Single edits to a minibinder against a bacterial EthD domain-containing protein

The target is a bacterial EthD domain-containing protein with the sequence: MFKAIILLKKKEDVTPEQFKDWWINSHSPKAAKLPNIRKLCFNLVENEGEKAFDGVAEQWFDSQEDFENAYASEIGQMVAADSISNVLKRERLFVKEHDII

The starting minibinder, 92 residues long, has the sequence: DLFLQREAVRMMDIIAGLKEEAKREGDFDGVILLRYYYTLIKRFRDQLANGELRDLSREERVEKFVDMVRETVKLTRDQLEKVARERDRRAQ

A model of the two together, with the target as the first chain:
């Protein structure tokens, strides 16, 4: 199992409601079509005040190769381009899950 | 549409050059955007060559190409502005 975390910071001129609408209603259906993705979860950050990030996406694939192939595909290229063009900052983290409980 | 095919190849060459420049400057988001638009224009060129767009009029095929070029230019400019603002913020 391979897991990626995508961190998103909205643009300064975008409201939280506009960010939620784009991310949940426009972007998420595109991201759900990533080839061979096993699980996808979008987390809206609800901290009050200034936030380092506004959204945290979790993506699960069977392998790093499957993740790389998904993002090399035209669908994956479109998903990445949609994020980059709609947000101020975007970071990817490749993580290993350690279940504590 | 040999003219549009040649113009599409020309645009692909321009995008490839811009992608190499973005790579040299460490603008990895710019590389990702330019790769996507290269892929779209290549698909359009291949569809023209294979006759897959014959149901569209000549005017519609031109409009489709022009729209792709406009979108590429807009997003490339937006990305360059984002990179420039980040550099200015770090210099303060």
């Amino acid at each position: 199992m391979f897991k990626a975390i995508i961190l998103l910071k909205k643009k300064e001129d975008v409201t939280p409601e506009q960010f939620k609408d784009w991310w949940i209603n426009s972007h998420s259906p595109k991201a759900a079509k990533l080839p061979n993705i096993r699980k996808l979860c979008f987390n809206l950050v609800e901290n009050e005040g200034e936030k380092a990030f506004d959204g945290v996406a979790e993506q699960w694939f069977d392998s790093q190769e499957d993740f790389e192939n998904a993002y090399a595909s035209e669908i994956g290229q479109m998903v990445a381009a949609d994020s980059i063009s709609n947000v101020l900052k975007r970071e990817r983290l490749f993580v290993k899950e350690h279940d504590i409980i | 549409d040999l003219f549009l095919q040649r113009e599409a190849v020309r645009m692909m060459d321009i995008i490839a050059g811009l992608k190499e420049e973005a790579k040299r400057e460490g603008d990895f988001d710019g590389v990702i955007l330019l790769r996507y638009y290269y892929t779209l224009i290549k698909r359009f060129r291949d569809q023209l060559a294979n006759g897959e767009l014959r149901d569209l009029s000549r005017e519609e095929r031109v409009e489709k190409f022009v729209d792709m070029v406009r979108e590429t230019v807009k997003l490339t400019r937006d990305q360059l502005e984002k990179v420039a603002r980040e550099r200015d913020r770090r210099a303060q």

All structures and effects on binding described here come from computation, not experiment.

The first design carries V73I in binder helix 3, where V73 makes no lasting contact with the target. For binding, the edit is predicted to be inconsequential. I73 does not engage the target either, which probably explains the result. The starting sequence remains the reference, the best design so far and the one in which each new edit is made.

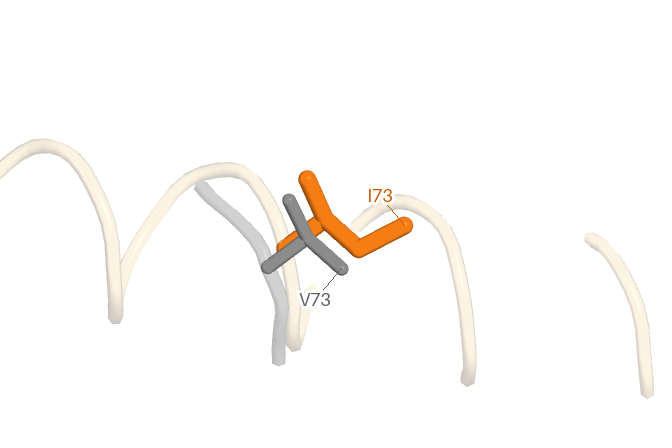
V73I, with the old side chain in gray and the new in orange; target residues, blue in close-ups, are too distant to appear here. Throughout, dashed lines are the polar contacts of just the one model drawn; the text follows the consensus of the predictions, so the two can differ.

L75K replaces a helix 3 leucine that only grazes target S85. Judged against the reference, its computed effect on binding is an improvement. K75 rests against S85, and a long side chain with a polar tip may suit this serine better than leucine does. L75K is carried forward.

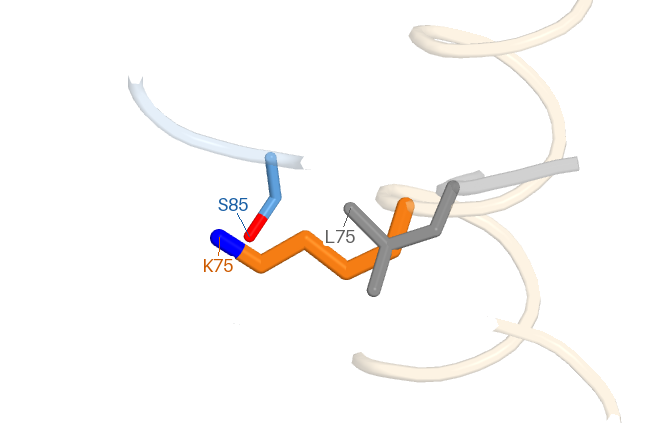
The L75K edit beside target S85.

K82R alters a helix 3 lysine that hydrogen bonds to the backbone of target I84 and V87 and lies against target L88. The variant is predicted to bind worse. R82 touches I84 and keeps that hydrogen bond, but loses V87 and L88 and comes close to target K11. The lost contacts and repulsion between positive charges are both plausible causes.

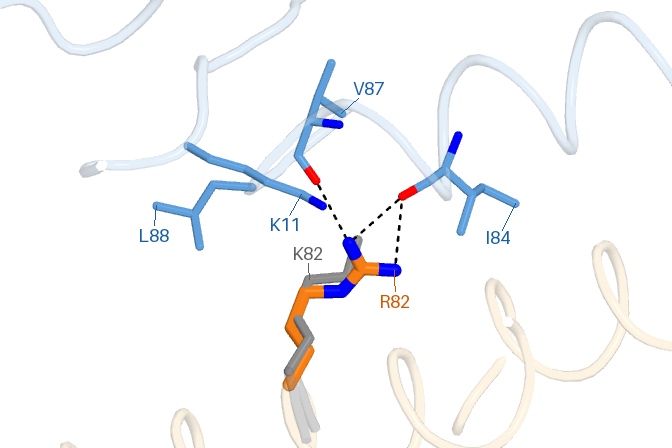
K82R with target K11, I84, V87 and L88.

In helix 2, Y36M replaces a tyrosine that packs against target Q77, M78 and A81. Swapped into the reference, it severely impairs predicted binding. The binder can no longer be placed reliably on the target, suggesting that a flexible methionine cannot stand in for the broad ring across this target helix.

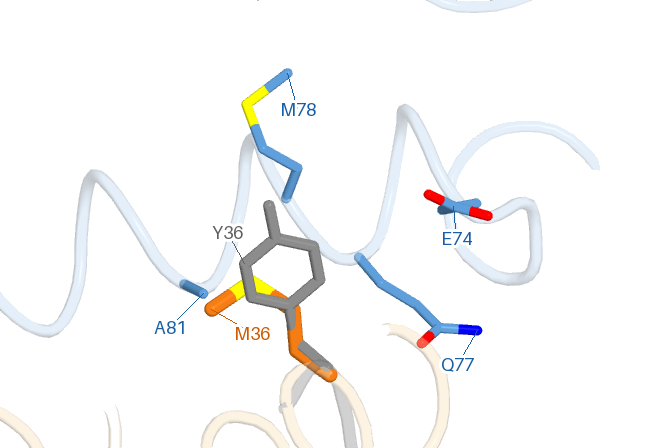
Y36M laid onto the reference pose, with target E74, Q77, M78 and A81.

L40V shortens a helix 2 residue in marginal contact with target E74. The edit is predicted to be very harmful to binding, and no well-defined complex emerges. So slight a contact does not explain the loss. Valine is less favorable than leucine in helices and might disturb the binder's own structure.

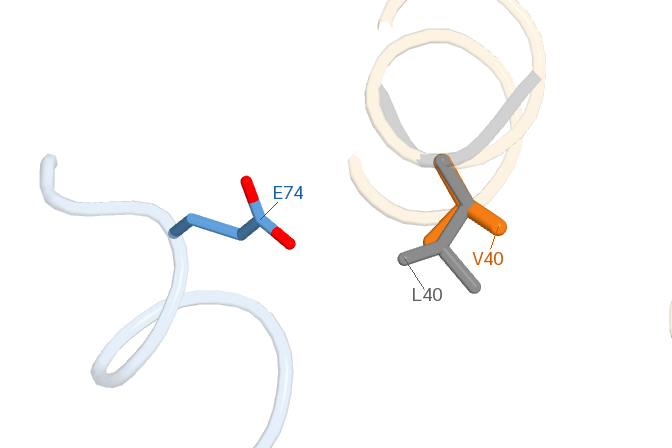
L40V superimposed on the reference pose, near target E74.

D29Y changes a helix 2 aspartate that touches target I84 and forms a salt bridge with target R90. The modelled effect is a large reduction in binding, and the binder's position becomes uncertain. Tyrosine removes the negative charge paired with R90 and adds considerable bulk, either of which could be responsible.

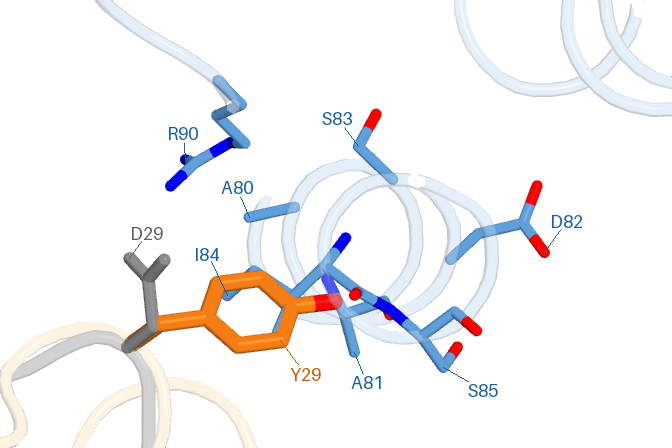
D29Y laid onto the reference pose, with target A80 through S85 and R90.

L33F enlarges a helix 2 leucine that sits against target A81. This variant is expected to bind far worse. It has no dependable bound arrangement, so its contacts cannot be read, but the rigid ring may fit poorly where the binder approaches the small alanine.

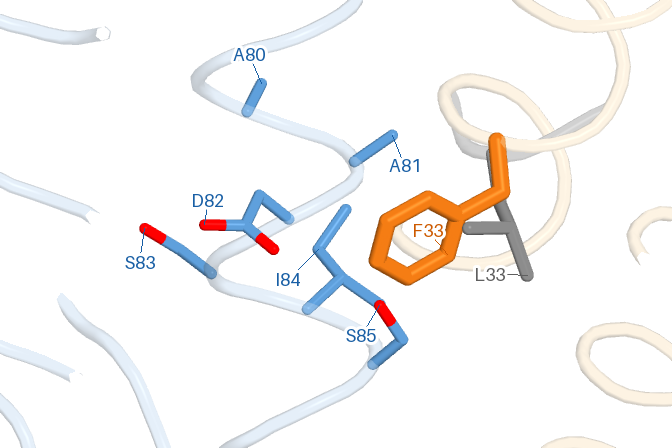
L33F overlaid on the reference pose, with target A80 through S85.

Q79H replaces a helix 3 glutamine that lightly brushes target I84. Introduced into the reference, it boosts predicted binding. H79 also only brushes I84, and binder K75 loses its packing against target S85, so the contacts do not account for the gain. The reference is now L75K/Q79H.

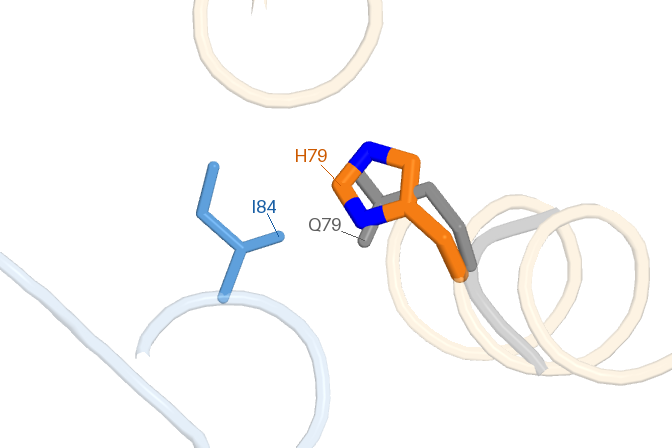
The Q79H edit beside target I84.

R43Y changes a helix 2 arginine that forms a salt bridge with target E74. The edit is computed to be harmful to binding. Y43 makes no persistent target contact, consistent with this position needing a positive charge to engage the glutamate.

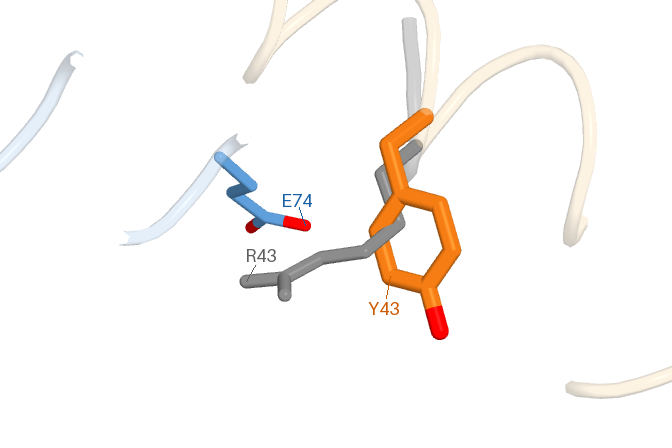
R43Y with target E74.

K82W puts tryptophan in place of the lysine that bonds to the backbone of target I84 and V87 and touches L88. Relative to the reference, predicted binding falls sharply. W82 still lies against L88 but makes neither hydrogen bond, suggesting that hydrophobic contact cannot replace the lysine's amino group.

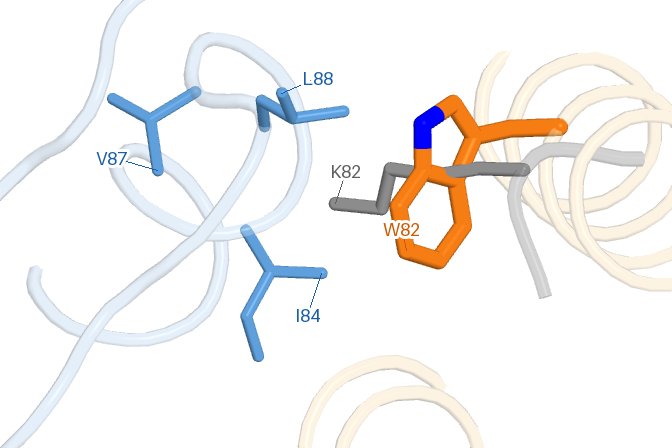
K82W with target I84, V87 and L88.

L33F is next made in the L75K/Q79H reference, where L33 contacts both A81 and I84 of the target. The variant is again predicted to bind far worse, with no reliable placement on the target. The histidine in helix 3 apparently does not offset the cost of a ring here.

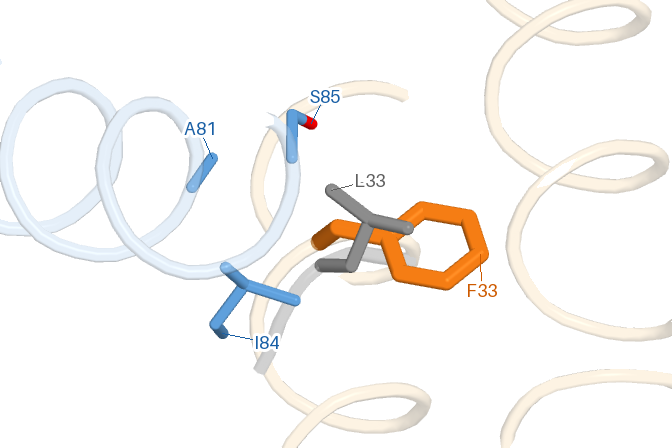
L33F laid onto the reference pose, with target A81, I84 and S85.

Y36Q substitutes glutamine for the tyrosine covering target Q77, M78 and A81. The edit greatly impairs modelled binding and leaves the bound orientation unresolved. Since polar glutamine and nonpolar methionine both fare badly, the size and flat shape of tyrosine probably matter more than polarity alone.

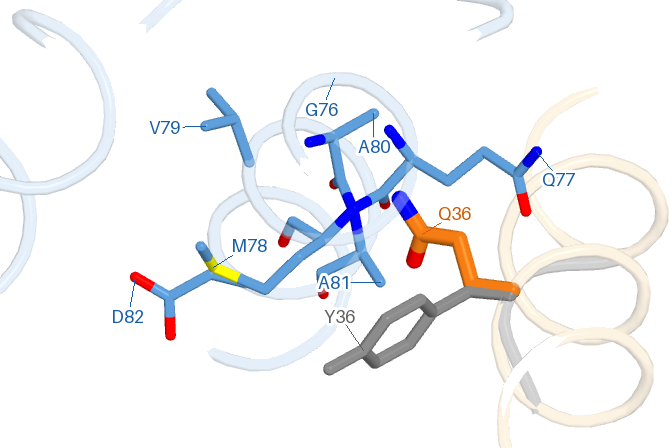
Y36Q superimposed on the reference pose, with target G76 through D82.

R35L replaces a helix 2 arginine that lies against target Q77. It is predicted to be highly detrimental to binding, and no trustworthy model of the complex results. Leucine lacks both the reach and the polar end of arginine, which may be needed beside this glutamine.

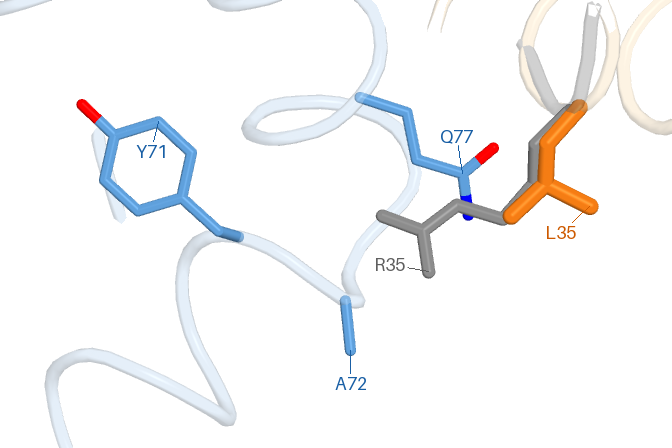
R35L overlaid on the reference pose, with target Y71, A72 and Q77.

K82F exchanges the lysine contacting target I84, V87 and L88 for phenylalanine. The computed effect on binding is a reduction. F82 retains only the packing against L88. All three replacements lose at least one backbone hydrogen bond, which points to those bonds as the lysine's main contribution.

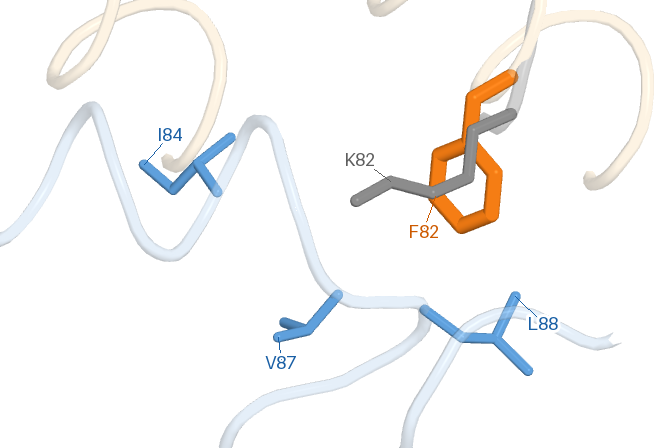
K82F with target I84, V87 and L88.

R35N places a short polar side chain where arginine rests on target Q77. The variant is expected to bind worse, although N35 hydrogen bonds to Q77. That bond may explain why the loss is milder than with leucine, but it does not seem to make up for the packing of the longer arginine.

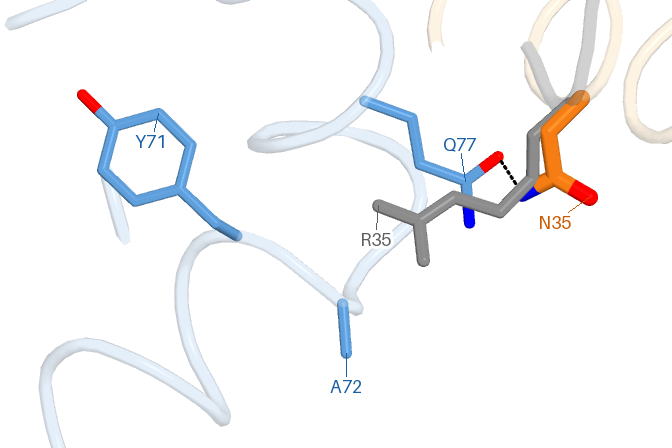
R35N with target Y71, A72 and Q77.

I32E introduces a negative charge at a helix 2 isoleucine that contacts target I84. Swapped into the reference, it strengthens predicted binding. E32 forms salt bridges with R90 and R92 on a target strand, and binder D29 gains packing against R90. Charge pairing with these arginines likely outweighs the lost hydrophobic contact. The reference becomes I32E/L75K/Q79H.

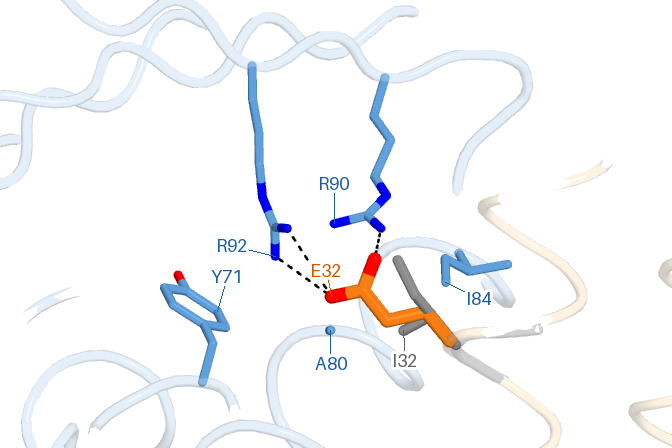
I32E with target Y71, A80, I84, R90 and R92.

E32Y replaces the glutamate now paired with target R90 and R92. The edit is predicted to harm binding. Y32 only skims target I84, R90 and R92, and binder D29 no longer packs against R90. With both isoleucine and tyrosine ranking below glutamate, the advantage appears to lie in the charge.

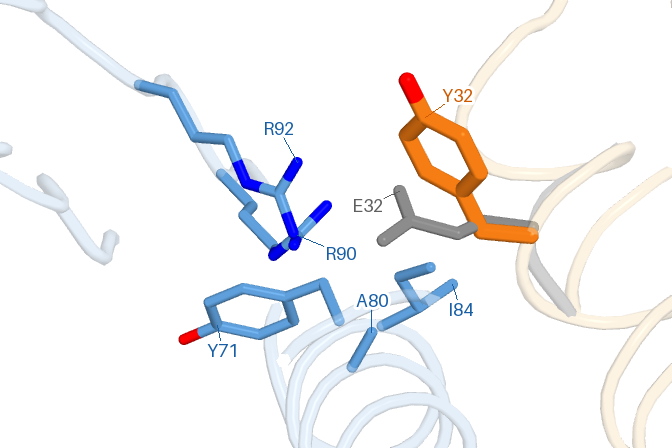
E32Y with target Y71, A80, I84, R90 and R92.

L33F is made in the I32E/L75K/Q79H reference, where L33 still touches target A81 and I84. Modelled binding is reduced. This time the complex remains defined, with F33 against the same two residues. The E32 salt bridges may help hold the binder in place, while leucine still seems the better fit.

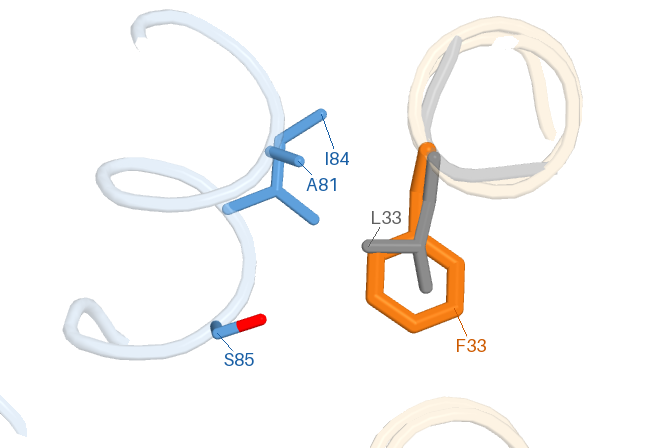
L33F with target A81, I84 and S85.

The best design overall is I32E/L75K/Q79H, which has a confidently modelled interface and is predicted to bind far better than the start. Its sequence is: DLFLQREAVRMMDIIAGLKEEAKREGDFDGVELLRYYYTLIKRFRDQLANGELRDLSREERVEKFVDMVRETVKKTRDHLEKVARERDRRAQ

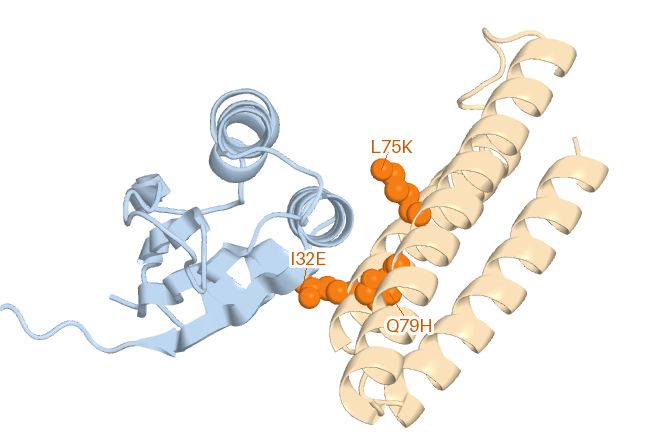
The whole final complex, with the target in pale blue, the binder in pale orange and the I32E/L75K/Q79H side chains as orange spheres.

Against this target, the predictions favor a binder whose helix 2 combines close packing in the middle with complementary charges on either side. Binder position 33 prefers leucine against target A81 and I84, and position 36 prefers tyrosine across target Q77, M78 and A81. On one side, acidic D29 pairs with target R90, and E32 with both R90 and R92. On the other, basic R43 pairs with target E74. The long binder R35 lies against target A72 and Q77, while T39, which is never edited, touches E74 and hydrogen bonds to Q77. In helix 3, lysine is favored at 82 for its hydrogen bonds to the target backbone at I84 and V87. Binder L40, K75 and H79 are also preferred, though the final contacts do not show why.

The predictions argue against aromatic rings at binder positions 29, 32, 33, 43 and 82, against shorter side chains at 35 and 40, against removing the ring at 36, and against arginine at 82, where it approaches target K11.